Shaping a minibinder against a Cytophagales antibiotic biosynthesis monooxygenase

A tryptophan on one of the target's helices is the most distinctive residue of this site, offering a broad aromatic ring among lysines, glutamates and smaller nonpolar side chains. The target is an antibiotic biosynthesis monooxygenase from Cytophagales, possibly one domain of a larger protein, and the binder is a 93-residue minibinder. Every structure and every effect on binding described here is predicted by computation rather than measured.

Target sequence: MSIQVFTVASLEAKEGKLEELKQILVGLAEKTRQEKGNIEYLIIEDPSKPHSLFSIEKWENEEAESKHWKTPHLKDTLAKAEGLLAGEPTMHINKGNLLF

Starting binder sequence: SVISYEEEIEDGGPNSTARFTVASDEATVSAVLARGVATLVLTDNDGNVVSTRTATRSADGEEVSFDRWVAMALMRALFMLQEYRERLERERQ

Co-folded model of the target and the binder:
């Protein structure tokens, strides 16, 4: 039984940078969904939190999630996001067996 | 904006190390990741050390994978470059 990985990341855009950040994250999501072991990679916004964007991610196992962090498209995204963020992203990562 | 990025991964085993540099028009951040500690040094274009940051290989009280740790350090470095650029912009006004 493999341990799956579930991640929620929160990013806050600088004033005036939200739309640019959205496009960068959507591009990241499109490439990430092609990675072996990515089950889901969602980018969402919450209208009650202006300038905030969130990712909701599901990975088949720890190896898949680990490899994601060294992909060229992730590193390219980080470089493109320079100057767009109001603060460092936060992440909550849970590992476990899917019960339901 | 970022104008260069170089990285070097040594060993690849349980004692893996990483080094990277990432630069903007205004400054360069050099990072060394070894033995669970990341050290990041921002240097201006004249070679002066402007700031230094350290971080451990953990998030939310858990040790993270090596590759995630490198990416987290890179995110930190990019934020250091952004903050430095913003400081320079304020000083010009």
């Amino acid at each position: 039984m493999s341990i799956q990985v579930f991640t929620v990341a929160s990013l806050e855009a600088k004033e005036g940078k939200l739309e640019e950040l959205k496009q960068i994250l959507v591009g990241l999501a499109e490439k990430t969904r092609q990675e072996k072991g990515n089950i889901e990679y969602l980018i969402i916004e919450d209208p009650s939190k202006p300038h905030s964007l969130f990712s909701i991610e599901k990975w088949e196992n720890e190896e898949a999630e680990s490899k994601h962090w060294k992909t060229p498209h992730l590193k390219d995204t980080l470089a493109k996001a320079e100057g767009l963020l109001a603060g460092e992203p936060t992440m909550h990562i849970n590992k476990g067996n899917l019960l339901f | 904006s970022v104008i260069s990025y170089e990285e070097e991964i040594e060993d690849g085993g349980p004692n893996s190390t990483a080094r990277f540099t990432v630069a903007s028009d205004e400054a360069t951040v050099s990072a060394v990741l070894a033995r669970g500690v990341a050290t990041l040094v921002l240097t201006d274009n004249d070679g002066n050390v402007v700031s230094t940051r350290t971080a451990t290989r953990s998030a939310d009280g858990e040790e993270v994978s090596f590759d995630r740790w490198v990416a987290m350090a890179l995110m930190r470095a990019l934020f250091m470059l952004q903050e430095y650029r913003e400081r320079l912009e304020r000083e010009r006004q």

The starting binder lays its helix across the site. Its R68, A71 and M75 meet the tryptophan, target W69, while its F79 rests on the target loop from A86 to E88. Binder E7, R76, R85 and E86 form salt bridges with target K75, E88, E82 and K14, respectively. Each trial makes one or two swaps in the binder and is compared with the current lead, the best design up to that point.

Trial 1 swaps A to E at position 59 and A to G at position 71. Binder A59 is a loop residue with no steady target contact, and helical A71 packs against target W69. The pair is predicted to improve binding and becomes the current lead. E59 makes no steady contact either, and G71 only grazes target W69 and L78. Removing a methyl group may give the bulky ring room, though the two swaps cannot be credited separately.

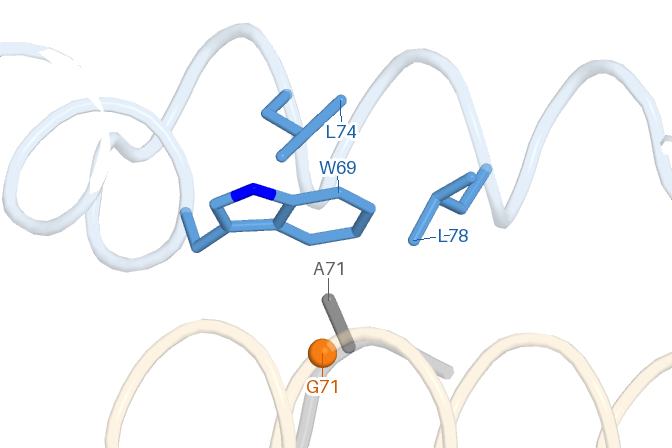
A to G at position 71 beside target W69, L74 and L78, with the old side chain in gray, the new one in orange and target residues in blue. Each close-up shows one of several predicted models, with close polar atoms joined by dashes; the description keeps to bonds found in a majority of the models.

Trial 2 swaps F to I at position 79 and R to N at position 85, both in the helix. Binder F79 lies on target A86, G87 and E88, and R85 pairs with target E82. The calculation strongly disfavors the variant. It cannot be placed reliably on the target, so its contacts are unknown. Plausibly, isoleucine cannot cover the loop as a flat ring does, and asparagine lacks arginine's reach and charge.

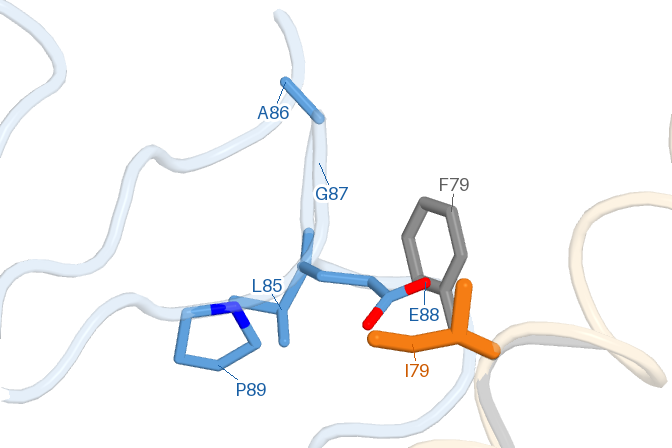
F to I at position 79 near target L85 through P89, with the variant laid onto the earlier design's pose.

Trial 3 swaps Q to S at position 82, where the binder's helical glutamine packs on target E82 and G83 and hydrogen-bonds to the backbone of G83 and L85. Predicted affinity is essentially unchanged, and the lead stays. The serine hydrogen-bonds to target K14, and binder V2 gains contact with target E82, which may offset the lost bonds.

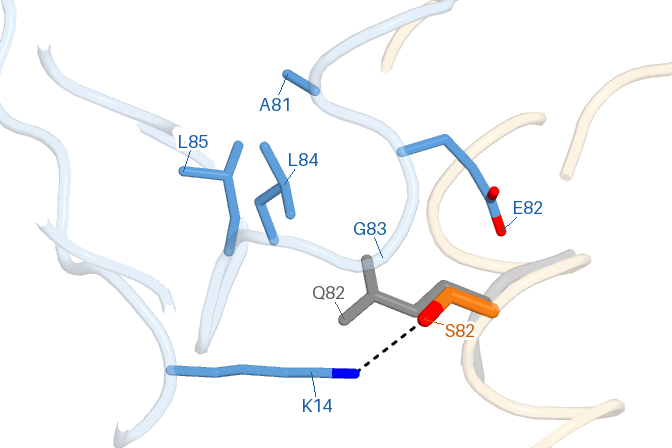
Q to S at position 82, with target K14 and A81 through L85.

Trial 4 swaps Q to H at position 82, replacing the same glutamine and its bonds to the target backbone. The calculation has no clear preference, so glutamine remains. Histidine hydrogen-bonds to target K14 and E82 and packs on E82 and G83. Binder L74 shifts from target L78 to K75, and binder M75 leaves target W69. Position 82 seems to accept polar side chains of quite different sizes.

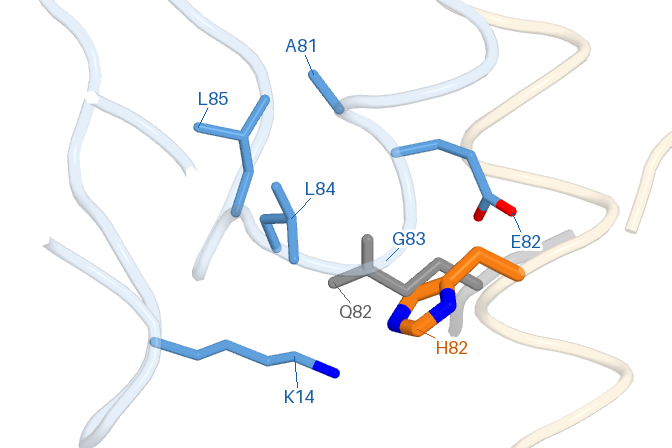
Q to H at position 82, with target K14 and A81 through L85.

Trial 5 swaps E to Y at position 7 and L to H at position 81. Binder E7, on the first strand, forms a salt bridge with target K75, while helical L81 just brushes target E82. Predicted affinity is lower. Y7 packs on K75, H81 hydrogen-bonds to E82, and binder I3, Y5 and L78 add packing around target A79 and E82. These gains may not repay the lost charge pair, although the histidine could also carry a cost.

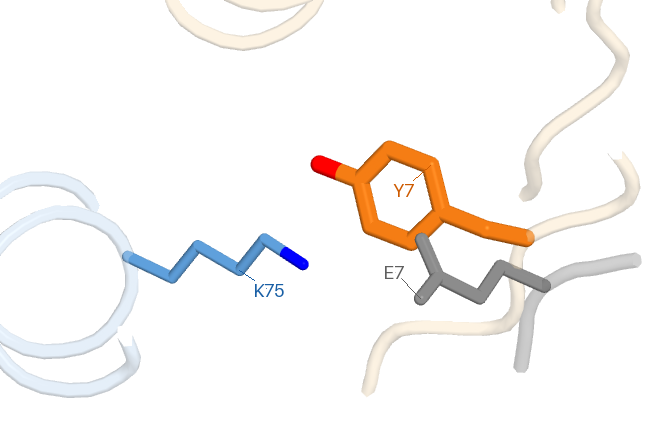
E to Y at position 7, next to target K75.

Trial 6 swaps D to K at position 67 and M to V at position 72, both in the helix. Binder D67 lies against target S66 and K70, with a hydrogen bond to the first and a salt bridge to the second. M72 has only marginal contact with target W69. The swaps are predicted to destabilize the complex severely, and no dependable binding arrangement emerges. A lysine facing K70 would probably turn attraction into repulsion, and branched valine is a poorer helix former than methionine.

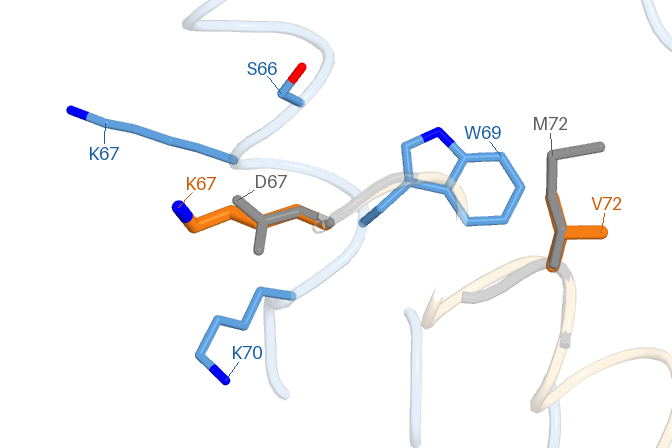
D to K at position 67 and M to V at position 72, with target S66, K67, W69 and K70.

Trial 7 swaps M to A at position 75 and L to E at position 78. In the binder helix, M75 packs on target W69 and L78, and the binder's own L78 packs on target L78 and E82. This variant is disfavored by the calculation. Both new residues still touch target L78, but A75 does not reach W69, E78 sits near the like-charged target E82, and binder E7 loses its bridge to target K75. Thinner nonpolar packing and repulsion are both likely contributors.

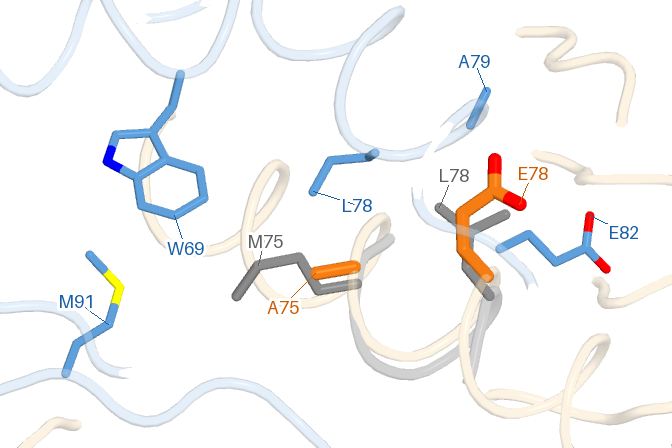
M to A at position 75 and L to E at position 78, with target W69, L78, A79, E82 and M91.

Trial 8 swaps S to M at position 65, in the loop just before the binder helix, where serine scarcely touches target S66. The swap is predicted to stabilize the complex and is carried forward. Methionine packs across target E62, E63 and S66, and binder V2 and Q82 gain contacts around target E82. Binder D67 loses its hydrogen bond to S66, and binder F79 leaves target A86. A long, flexible side chain probably helps by covering surface beyond serine's reach, including the nonpolar stems of the glutamates.

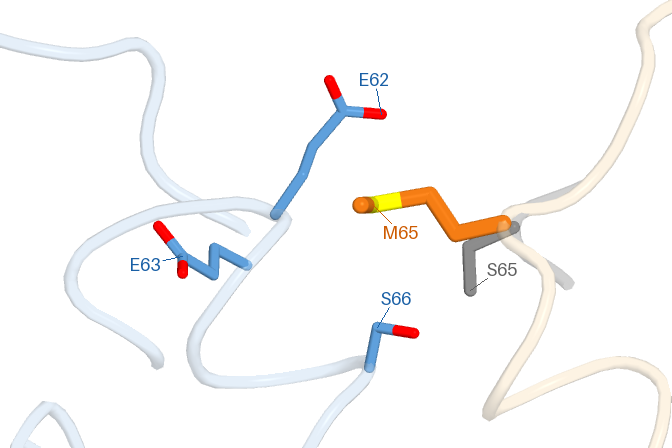
S to M at position 65, with target E62, E63 and S66.

Trial 9 swaps D to E at position 11 and D to A at position 67. Binder D11 sits in a loop without steady target contact, while D67 packs on target S66 and K70 and forms a salt bridge with K70. Together they are predicted to impair binding. A67 still packs on K70 and E11 takes over the bridge, but binder M65 loses target E63 and binder M72 loses target W69. A bridge from the loop may be a poor substitute for one that holds the helix in place.

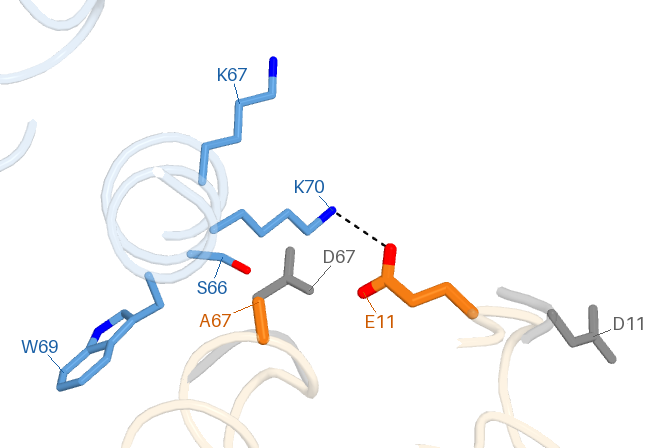
D to A at position 67 and D to E at position 11, with target S66, K67, W69 and K70.

Trial 10 swaps E to R at position 59 and M to A at position 75. Binder E59 skims target I93, and M75 now packs on target L78 and P89. Predicted affinity is much lower. R59 only skims target M91, A75 keeps L78 but not P89, and binder V2, L78 and Q82 each lose an interaction with target E82. Alanine again seems too small for this nonpolar patch, though it is never tested alone and the charge reversal may add to the loss.

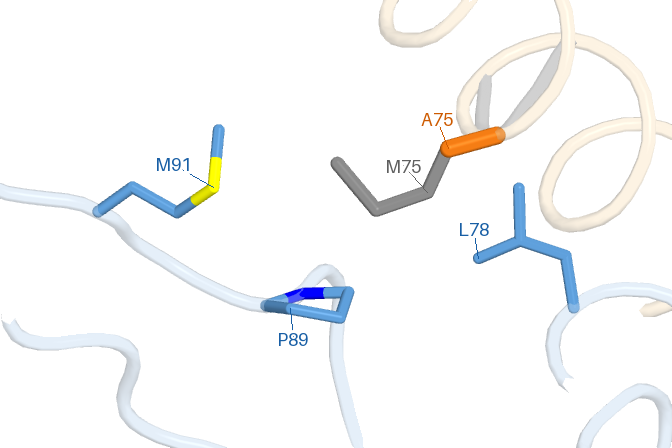
M to A at position 75, with target L78, P89 and M91.

Trial 11 swaps D to A at position 67 by itself, removing the aspartate that lies on target S66 and pairs with K70. The calculation disfavors it. Alanine touches both residues and binder D11 picks up the bridge, yet binder M65 and M72 again lose target E63 and W69. This swap is enough for a loss like that of trial 9, suggesting that the charge matters at this particular spot.

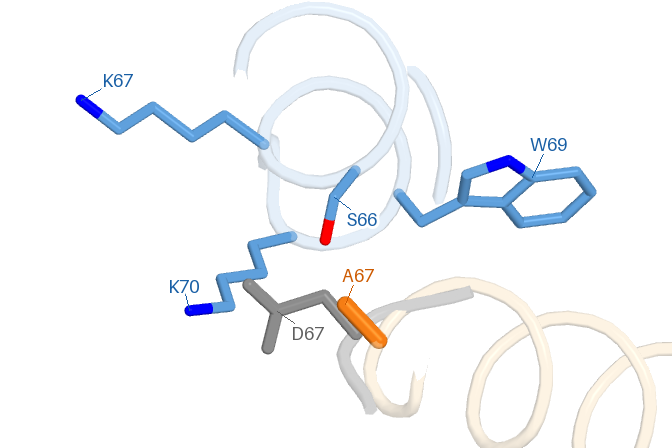
D to A at position 67, with target S66, K67, W69 and K70.

Trial 12 swaps E to V at position 10 and G to A at position 71. Binder E10, on the first strand, has no steady target contact, and G71 lightly touches target W69 and L78. The pair is predicted to impair binding sharply. V10 stays clear of the target. A71 packs on W69, but binder M65, D67 and M72 lose packing on target E63, S66 and W69, respectively. As trial 1 also suggests, the methyl group may prop the helix away from the surface, although an effect of valine cannot be excluded.

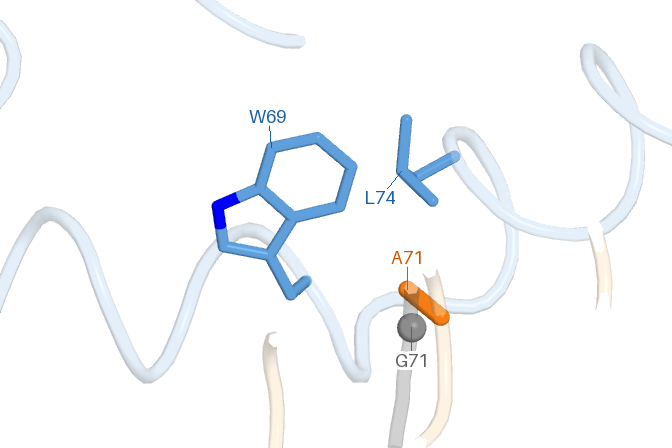
G to A at position 71, with target W69 and L74.

Trial 13 swaps E to R at position 62 and L to M at position 78. The binder's loop residue E62 forms a salt bridge with target K95, and its L78 packs on target L78 and E82. Predicted affinity stays about level, and neither swap is kept. R62 finds no steady partner, while M78 packs on target L78 and A79. Unless the effects cancel, the K95 bridge appears dispensable and methionine an adequate nonpolar replacement.

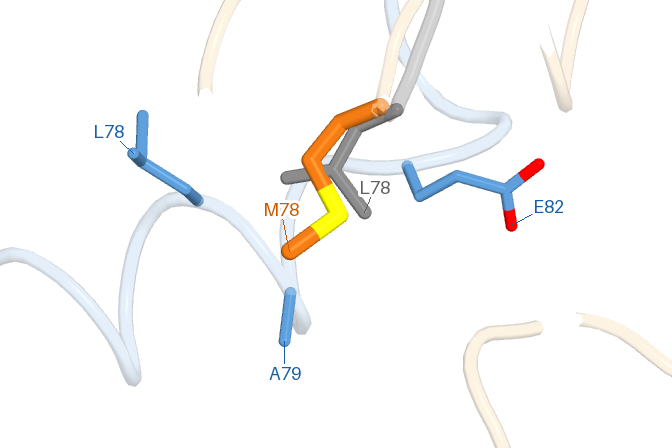
L to M at position 78, with target L78, A79 and E82.

Trial 14 swaps S to D at position 51 and M to S at position 65. Binder S51 is a strand residue without steady target contact, and M65 covers target E62, E63 and S66. The variant is predicted to destabilize the complex. D51 remains off the interface. Binder S65 and D67 hydrogen-bond to target S66 and binder R53 bridges to target E88, but binder M72 leaves target W69. In line with trial 8, the polar gains seem worth less than methionine's packing.

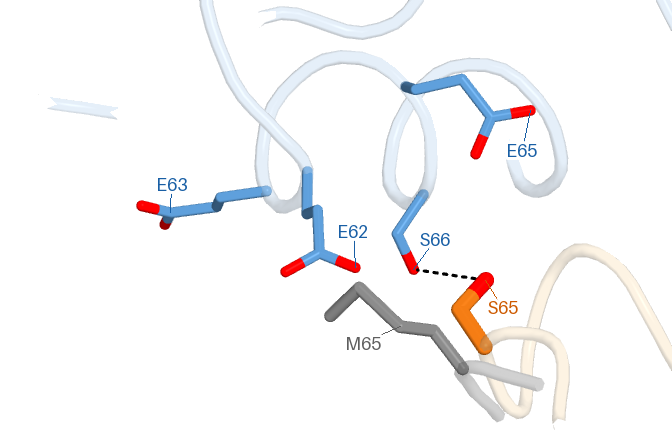
M to S at position 65, with target E62, E63, E65 and S66.

Trial 15 swaps D to E at position 11 alone, where the binder's aspartate has no steady target partner. The calculation is roughly indifferent, and the lead is retained. E11 has no partner either, and binder V2 and L78 lose contact with target E82 at no evident cost. This supports attributing the loss in trial 9 to position 67.

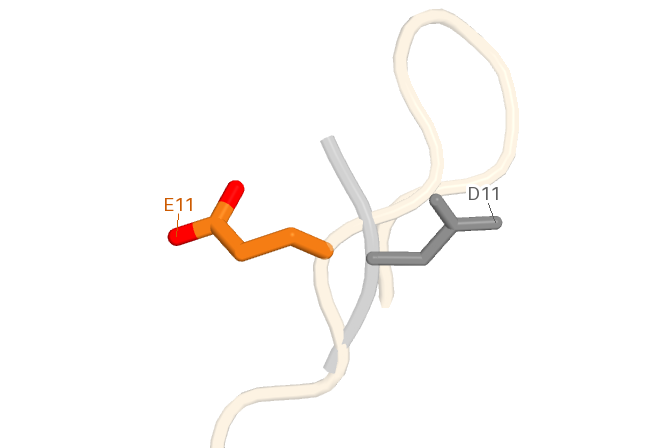
D to E at position 11, with no target residue close enough to be drawn.

Trial 16 swaps S to E at position 1 and F to P at position 66. Binder S1 makes a backbone hydrogen bond to target E82, and F66, at the start of the helix, grazes target S66. These swaps are heavily disfavored by the calculation. E1 and P66 only brush those same partners. Binder R53 gains a bridge to target E88, but binder E62 loses target K95 and binder L78 loses target E82. An acid near E82 may be repelled, and proline may disturb the binder's own structure.

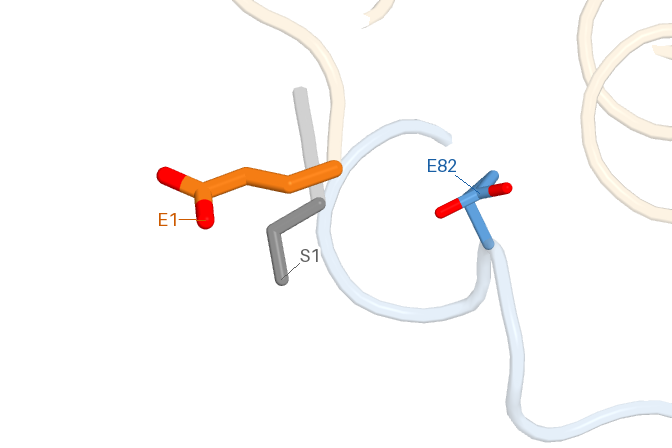
S to E at position 1, near target E82.

Trial 17 swaps V to M at position 64 and Q to S at position 82. Binder V64 is a loop residue with no steady target contact. Q82 packs on target E82 and G83, bonds to E82 through its own backbone, and hydrogen-bonds to the backbone of G83 and L85. Predicted affinity is higher, and both swaps enter the current lead. M64 makes no steady contact, while S82 packs on target E82 and hydrogen-bonds to its backbone. Binder L74 leaves target L78, and binder E62 approaches the like-charged target E62. Since serine made little difference in trial 3, the gain may come from M64 or from the altered surroundings; the contacts do not settle it.

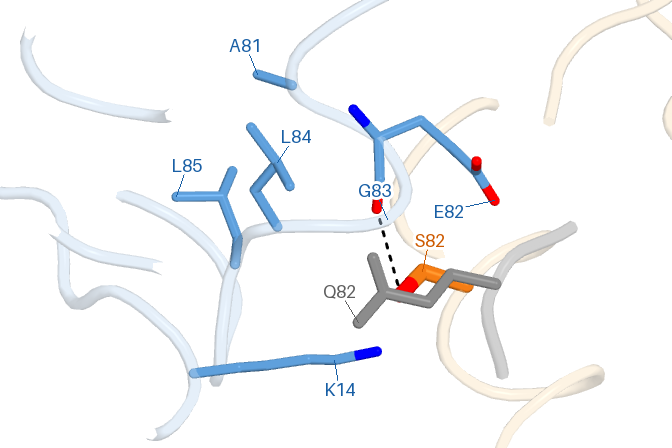
Q to S at position 82, with target K14 and A81 through L85.

Trial 18 swaps Y to M at position 5 and M to S at position 65. Binder Y5, on the first strand, is in faint contact with target K75, and M65 packs on target E62, E63 and S66. The combination is predicted to impair binding. M5 packs on target A79, and binder S65 and D67 hydrogen-bond to target S66, but D67 loses its bridge to target K70 and binder R68 its backbone bond to S66. Serine at 65 is again the likely cause, though M5 may contribute.

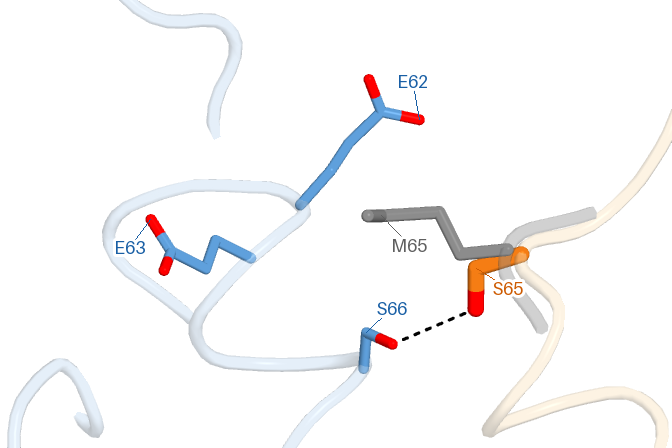
M to S at position 65, with target E62, E63 and S66.

Trial 19 swaps E to R at position 7, where the binder's glutamate pairs with target K75. Predicted affinity is far lower. Arginine merely grazes target K70, and binder V2 loses its packing on target A79. A positive side chain is probably repelled by the two lysines, which fits the milder loss with neutral tyrosine in trial 5.

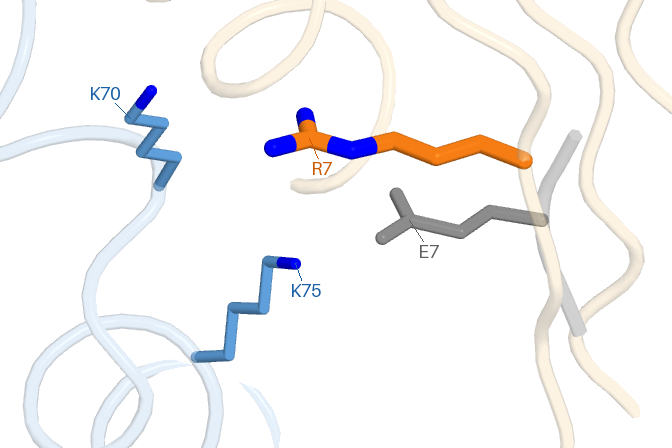
E to R at position 7, with target K70 and K75.

The best design overall comes from trial 17 and carries E59, M64, M65, G71 and S82. The calculation favors it strongly over the starting binder and models its interface with confidence.

Final binder sequence: SVISYEEEIEDGGPNSTARFTVASDEATVSAVLARGVATLVLTDNDGNVVSTRTATRSEDGEEMMFDRWVGMALMRALFMLSEYRERLERERQ

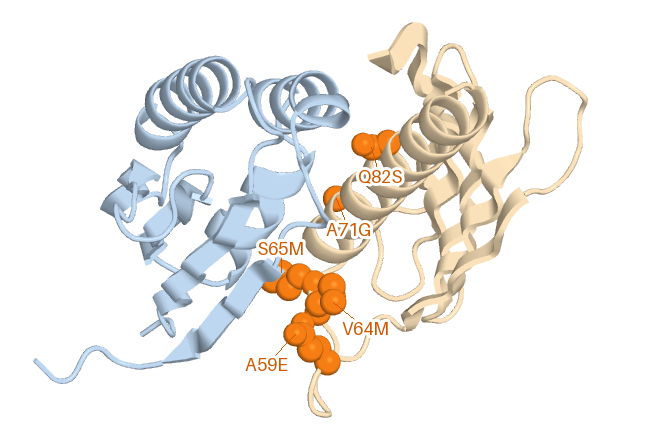
The whole final complex, with the target in pale blue, the binder in pale orange and the side chains that differ from the start as orange spheres.

Against this target, the predictions favor a helix with a nonpolar center and complementary charges around it. The clearest evidence comes from single swaps, which support an acid at binder position 7 for target K75, an aspartate at 67 for target K70, and a long methionine at 65 to cover target E62, E63 and S66. Paired swaps suggest glycine at 71 to leave room for target W69, a large nonpolar side chain at 75 to span target W69, L78, P89 and M91, and leucine or methionine at 78. They also support keeping binder F79 on the target's G87 and E88 together with binder R85 opposite target E82. Position 82 tolerates several polar residues. Binder R68, R76 and E86 also hold contacts in the final model but are never varied.

The predictions argue against positive charge facing target K70 and K75 and, less firmly, against acids near target E82, a proline at binder position 66 and trimming binder M75. An added hydrogen bond or salt bridge is not a reliable gain in predicted affinity when it comes at the expense of the helix's close fit.